Biochemist: A proline sits on a strand at this site, with an aspartate right beside it. What protein is this?

Structural biologist: A fucose-specific lectin from Orbiliaceae, or possibly one domain of it, paired with a 93-residue minibinder. The structures and binding effects are all computed, and none has been checked by experiment.

Biochemist: The target reads: MDFTWQDLVDYLQALSGAIPEESPSIHLLYEEDNLLIEKLWFRSKLLKQFLITPDVRTDTPALYLLNDETRLVFFVDTEDVLRGGRYDPDEQDWVLELDGEGDITIPQNSKLSGCFTPEGQIVFFQNESGLLQGIEIQDSTWELLHPTPAKPVEGTRHLVIRTANENLYLFYIGRDKYIHYLVKVPETGEWQDNVLNSPILEKTIVNFMVIPDEDMKFETQILTTDSLIGIDKVGVLTEFGKVAEGKFTPISGKECVIETIRLVKKGVKAIAGKAVKDKKT

The starting binder reads: SDEKKLRRVFVLIVYKMRLENYEPVFEVLEEEAEEIVEKIIESGDKEKIEKALKLAKKFLEFSKKVARFEVKESNYELAERVFEYLIKRLEKA

Predicted starting complex, target first:
């Protein structure tokens, strides 16, 4: 069963979203006709789809956060304003509850990333100046943080990982064409910028995912305009396959990459779910 | 603002059409939407009235799009009715 180019993009976006803890299926967010839609996938088969809300910007960035007790979505409405929603299982519907001082305008090419924190959530985006900036959310009320010192490309994919020792890592694509990560220093609250050990990527990065290790050595999987590649903990690049005409073709001898992609999906679920389950209240 | 509150109510009118028992929720939302629209009309602010009109037309279109998601026809008819009513009311203001 072949993965299309769109399936690979959706797969990598799902790695920043939530996967139900005990299910082999995956929940992905889509915008169709200015509606935000959740699609439940089992392997490569669409099982169900559910409307979350209307009034969603064409090609909205989207973020899905899920733990045992909380299911959240973040997206951009047709007025370019950041919105959030929480699923209420008792009412079996979504409740839109994101408040703060004024509206947060999200530029067209900005993407979303975020994670749960002990107090609530944190969400990142590129502001109108192209800087990575975040909000901290508690009880559906947000506080705007100072911009980070990152120097990202416009429209960078970025992602936030909270490790078992509660460090926050914000990964992004730098103007130097390297993948960078910011680490927040707990004592000062300042971000330290680091460059991931990798060769220079000559092609446009469409999306990427990071697989953390306890030693803070990161493996990445990177989707470019024509390929899926991996960069291991020591910076060695391996090509897994080609993307052409909306279709992914594994390199000969790499047919197991499909199963590896499925296993990484399960691993990201474990990281996101474990981070919430392992958090210190 | 009245525009932000109206938008929030309109989102709920459209989103809640998918509920099995929509009508009780709709009646509350319909009343809220009518109150806000009448307040906007009474303000006499032509710019606010025009924005509300555009919003009602926009959400009438959203109701049509959402109706394809296994929505009861009677639920869609309720949402369509309130938006068409509000549009006519705003056009005459």

What if binder Lys4 goes to Arg and Arg7 to Leu?

Structural biologist: Both sit in helix 1. Lys4 pairs with target Asp103 near Arg83, and Arg7 with target Asp55 and Glu79. The mutant is predicted to bind far worse. No reliable pose emerges, so neither change can be singled out.

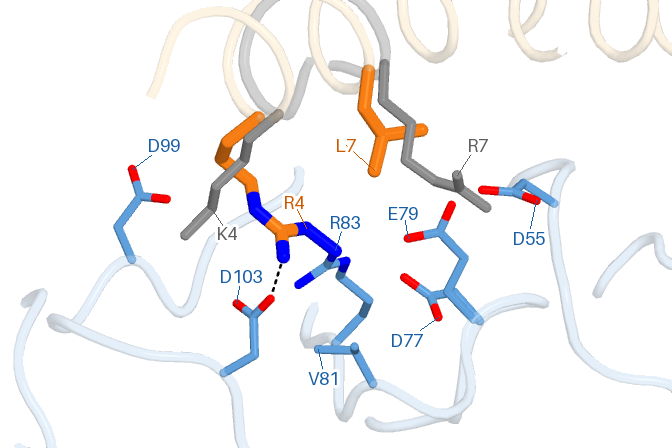
Lys4 to Arg and Arg7 to Leu near target Asp55, Glu79 and Asp103, with old side chains gray, new ones orange and target residues blue. Dashes in these pictures mark polar contacts in a single prediction; the text goes by what most predictions agree on, which may be fewer bonds.

Biochemist: And Tyr15 to Arg, further along that helix?

Structural biologist: Tyr15 lies against target Leu51, Ile52, Asp93 and Trp94, hydrogen-bonding to the Trp94 backbone. The predicted effect is positive. Arginine keeps that bond and rests on Thr53 and Pro54, while binder Arg18 gains a bond to the Leu51 backbone. A long, flexible donor probably suits these strands. This becomes the working design.

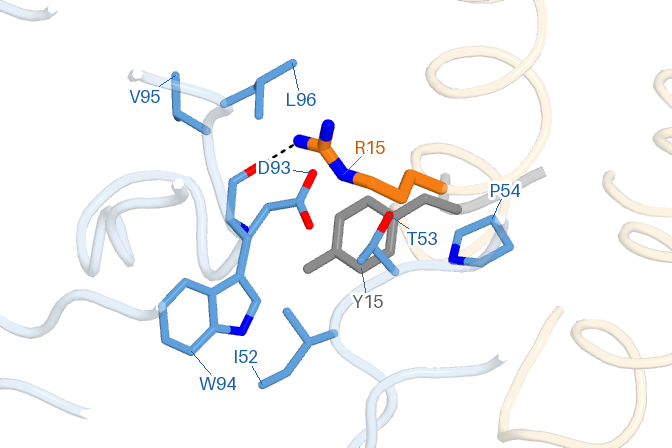
Tyr15 to Arg among target Thr53, Pro54, Asp93 and Trp94.

Biochemist: What about Val66 to Tyr in helix 3?

Structural biologist: Valine touches target Leu51. The change is predicted to be harmless, without helping. Tyrosine reaches Pro54 and bonds to the Leu51 backbone, but binder Arg18 loses its hold on Leu51, and Lys65 its bond to target Asp33. Gains and losses may cancel, and valine stays.

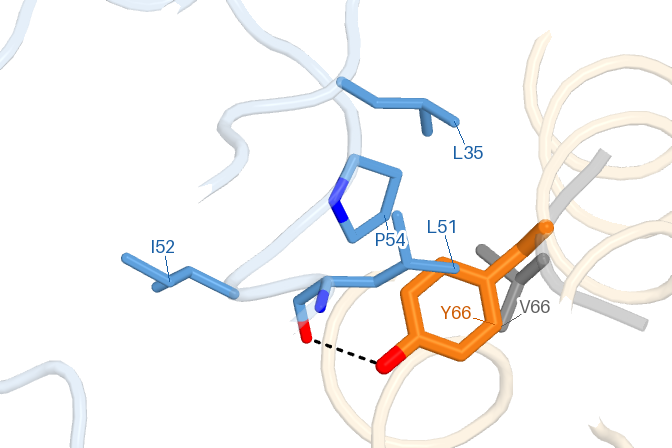
Val66 to Tyr beside target Leu51 and Pro54.

Biochemist: Suppose Lys4 goes to His and Arg7 to Thr.

Structural biologist: They form salt bridges, Lys4 with target Asp103 and Arg7 with Asp55 and Glu79. Predicted binding is about the same. The replacements only graze Asp103 and Asp55, suggesting those bridges are dispensable. Neither change is kept.

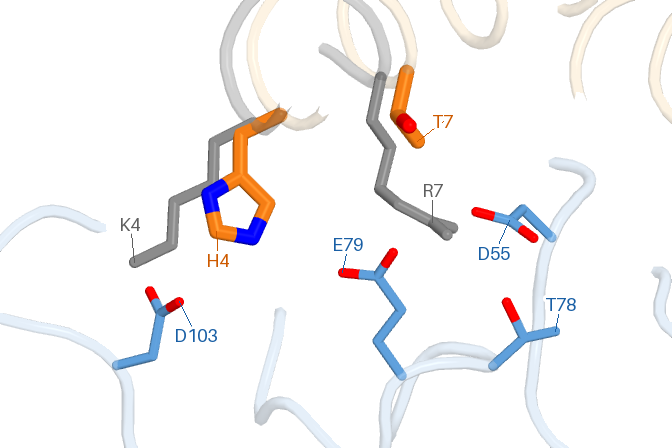
Lys4 to His and Arg7 to Thr near target Asp55, Glu79 and Asp103.

Biochemist: How does Phe62 to Tyr fare?

Structural biologist: This helix 3 ring rests on target Pro54 and Asp55. The mutant is predicted to bind better. Tyrosine keeps both contacts, touches Asn34 and hydrogen-bonds to Asp55. The hydroxyl likely gives that aspartate a partner without sacrificing packing. Tyr62 joins the working design.

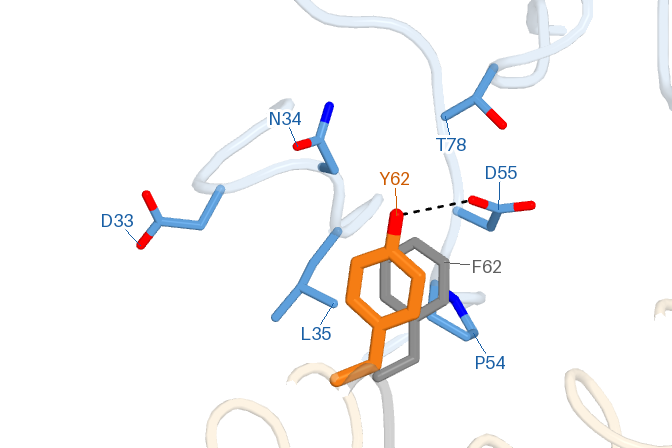
Phe62 to Tyr beside target Asn34, Pro54 and Asp55.

Biochemist: And Arg7 to Tyr?

Structural biologist: Arg7 now pairs with target Asp55 and Asp77 and bonds to the Asp55 backbone. The predicted effect is strongly negative. Tyrosine still touches and bonds to Asp55, but the salt bridges go. Since threonine was tolerated alongside His4, lost charge seems an incomplete explanation; a bulky ring may fit poorly here.

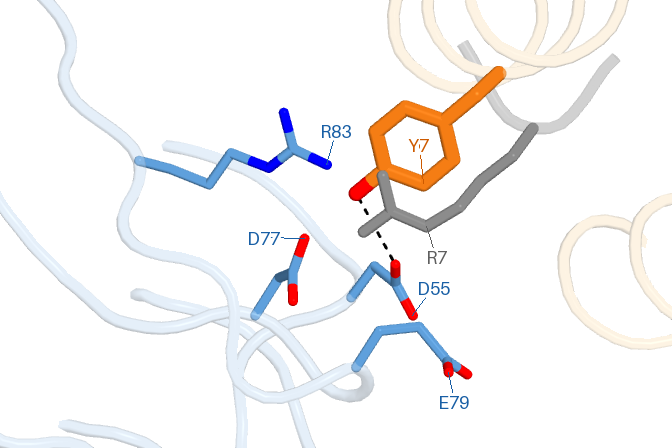
Arg7 to Tyr near target Asp55, Asp77 and Glu79.

Biochemist: What happens with Arg15 to Asp?

Structural biologist: Arg15 spans target Ile52, Thr53, Pro54 and Leu96 and bonds to the Trp94 backbone. This is predicted to be very harmful. Aspartate contacts only Thr53, with a hydrogen bond. It is probably too short, and it brings negative charge near target Asp93.

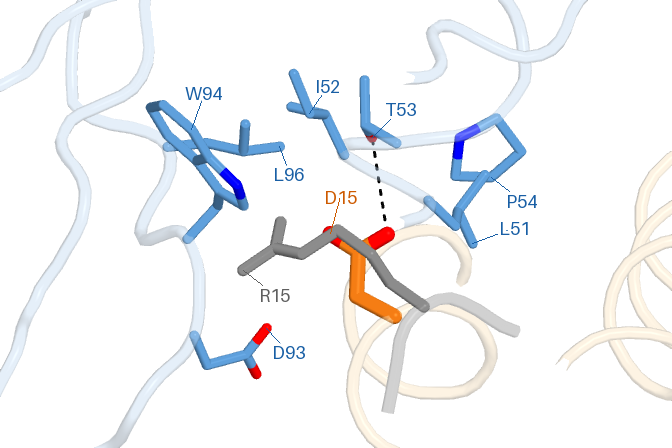
Arg15 to Asp near target Thr53, Asp93 and Trp94.

Biochemist: Arg68 to Lys, in helix 3?

Structural biologist: Arg68 makes a salt bridge with target Asp33. The predicted effect is neutral. Lysine finds no lasting partner, so that bridge apparently contributes little. Arginine remains.

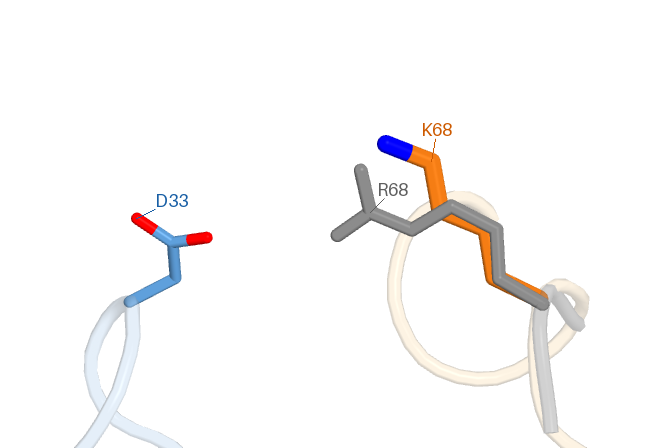
Arg68 to Lys near target Asp33.

Biochemist: And Leu19 to Glu, in the loop after helix 1?

Structural biologist: Leucine just brushes target Asp93. The mutant is predicted to bind worse. Glutamate puts a like charge beside that aspartate, and binder Arg15 loses contact with target Ile52. Repulsion is the likely cause.

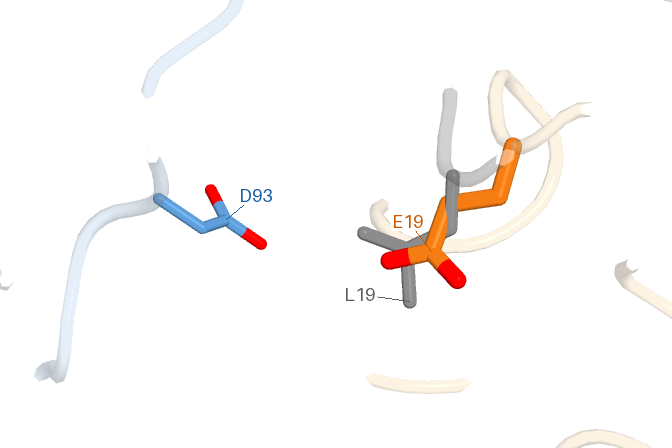
Leu19 to Glu beside target Asp93.

Biochemist: What does Arg15 to Phe do?

Structural biologist: It replaces the side chain that covers target Ile52 through Pro54 and Leu96 and bonds to Trp94. Binding is predicted to be much worse. The ring touches Ile52 and Asp93, but the backbone bond is gone. Tyrosine and arginine both made that bond, so a donor seems to matter.

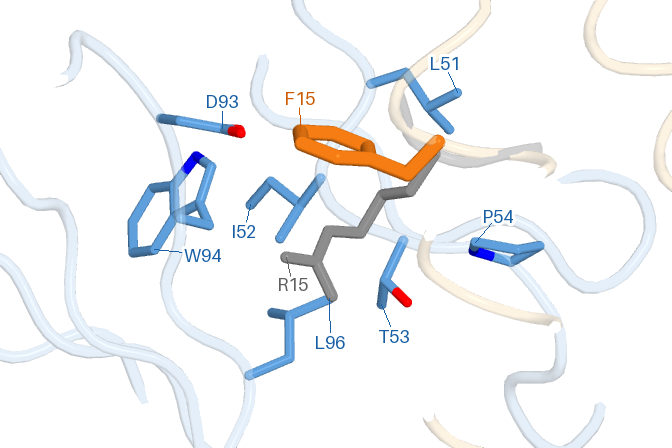
Arg15 to Phe near target Ile52, Asp93 and Trp94.

Biochemist: And Tyr62 to Ser?

Structural biologist: Tyr62 covers target Asn34, Pro54 and Asp55, bonding to the aspartate. The predicted effect is large and negative. Serine scarcely reaches Pro54, and binder Arg7 shifts toward target Glu79. A hydroxyl presumably needs the ring to position it and supply the packing.

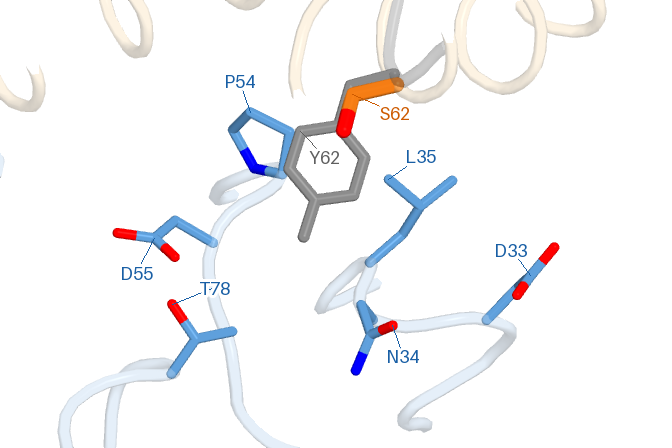
Tyr62 to Ser near target Asn34, Pro54 and Asp55.

Biochemist: Take Leu12 to Glu together with Leu19 to Arg.

Structural biologist: Leu12, in helix 1, has no stable target contact, and Leu19 only skims Asp93. The pair is predicted to be helpful. Arg19 forms salt bridges with target Glu91 and Asp93, while Glu12 grazes Leu96. Charge matching at position 19 would fit the earlier glutamate result, though neither change is isolated here. Both enter the working design.

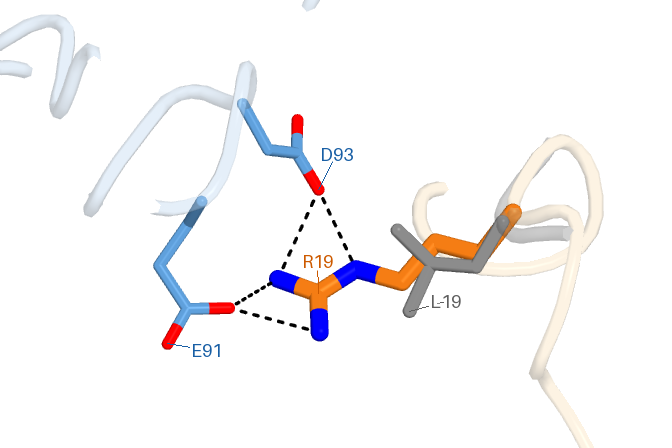
Leu19 to Arg beside target Glu91 and Asp93.

Biochemist: What about binder Asn21 to Asp with Lys51 to Arg?

Structural biologist: Neither the loop asparagine nor the helix 3 lysine steadily touches the target. Predicted binding hardly moves. Their replacements make no steady contact either, which probably explains it, and both are left out.

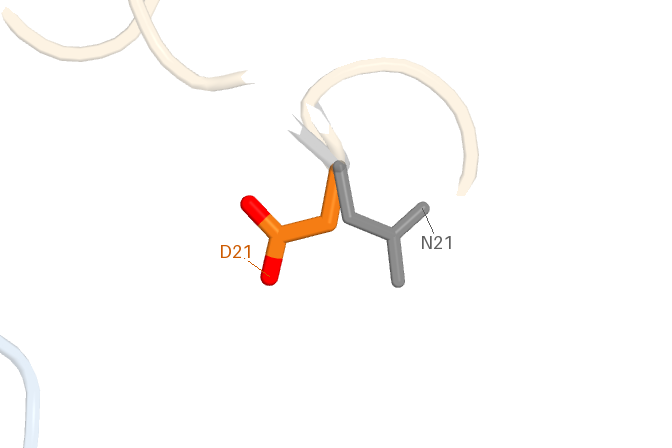
Asn21 to Asp, with no target residue close enough to draw.

Biochemist: And Arg15 to Leu?

Structural biologist: Arg15 now pairs with target Asp93, lies on Thr53 and Leu96, and still bonds to Trp94. The mutant is predicted to bind far worse. Leucine makes only glancing contacts. Like aspartate and phenylalanine, it cannot supply the backbone bond, which again points to a long donor.

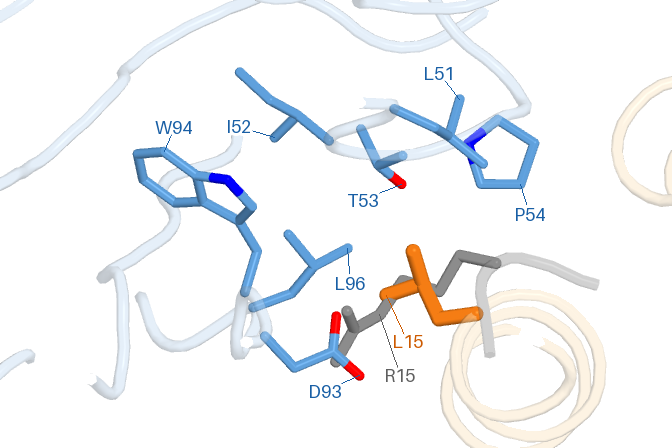
Arg15 to Leu near target Thr53, Asp93, Trp94 and Leu96.

Biochemist: Lys58 to Arg, in helix 3?

Structural biologist: Lys58 pairs with target Asp55 and hydrogen-bonds to Thr78. The swap is predicted to be harmless but no better. Arginine bridges Asp55 and Glu79, while binder Arg7 trades Glu79 for Asp77. Either cation seems to serve, and lysine stays.

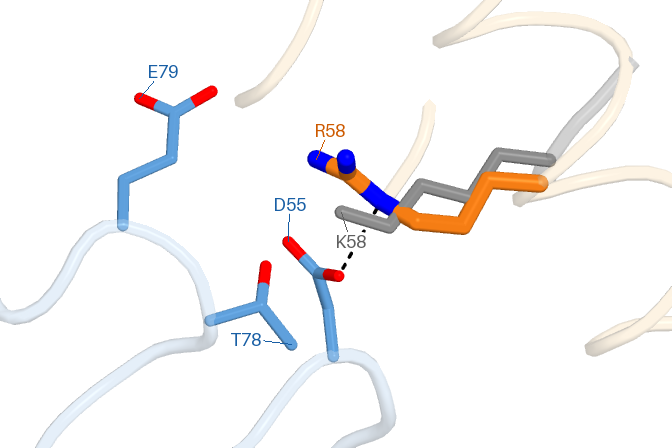
Lys58 to Arg near target Asp55, Thr78 and Glu79.

Biochemist: And Phe59 to Trp with Tyr62 to Phe?

Structural biologist: Both helix 3 rings rest on target Asp55, and Tyr62 also bonds to it and touches Asn34 and Pro54. Together the changes are predicted to be very harmful. Phe62 keeps the packing but loses the bond; Trp59 reaches Pro54, and binder Val14 loses contact with that proline. The missing hydroxyl plausibly costs something, and tryptophan may add crowding, but their shares are unresolved.

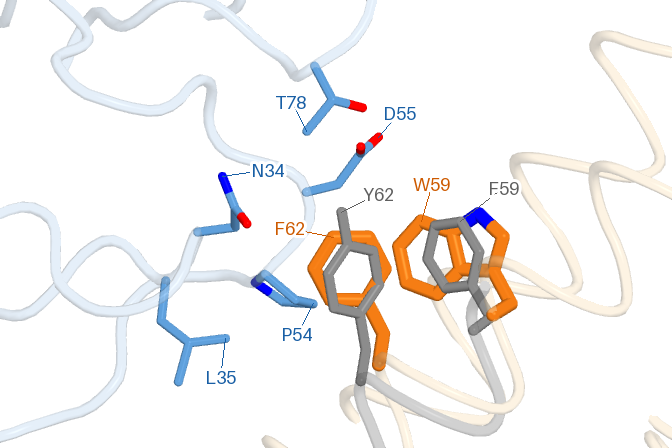
Phe59 to Trp and Tyr62 to Phe near target Asn34, Pro54 and Asp55.

Biochemist: Which design comes out best overall?

Structural biologist: The one carrying Leu12 to Glu, Tyr15 to Arg, Leu19 to Arg and Phe62 to Tyr. It is predicted to bind far better than the start, with a confidently modelled interface. Its sequence is: SDEKKLRRVFVEIVRKMRRENYEPVFEVLEEEAEEIVEKIIESGDKEKIEKALKLAKKFLEYSKKVARFEVKESNYELAERVFEYLIKRLEKA

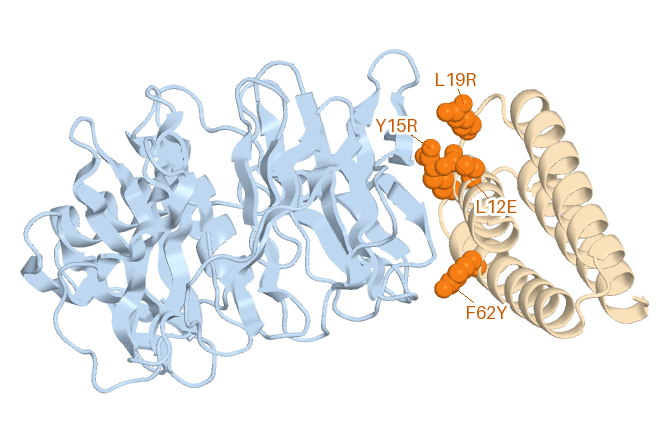
The final complex, target pale blue and binder pale orange, with side chains that differ from the start as orange spheres.

Biochemist: So what does this target want from a binder?

Structural biologist: The predictions favor a long, positive donor at binder position 15, reaching the target's Trp94 backbone and Asp93, and tyrosine at 62, covering Pro54 and bonding to Asp55. Arg19, paired with Glu12, is favored beside target Glu91 and Asp93. Binder Val14, Val66 and Phe69 provide nonpolar contact with target Pro54, Leu51, Leu35 and Ile37, while either lysine or arginine suits position 58.

The predictions argue against acidic or purely nonpolar residues at 15, glutamate at 19, serine at 62 and tyrosine at 7. They also disfavor Arg4 combined with Leu7, and Trp59 combined with Phe62.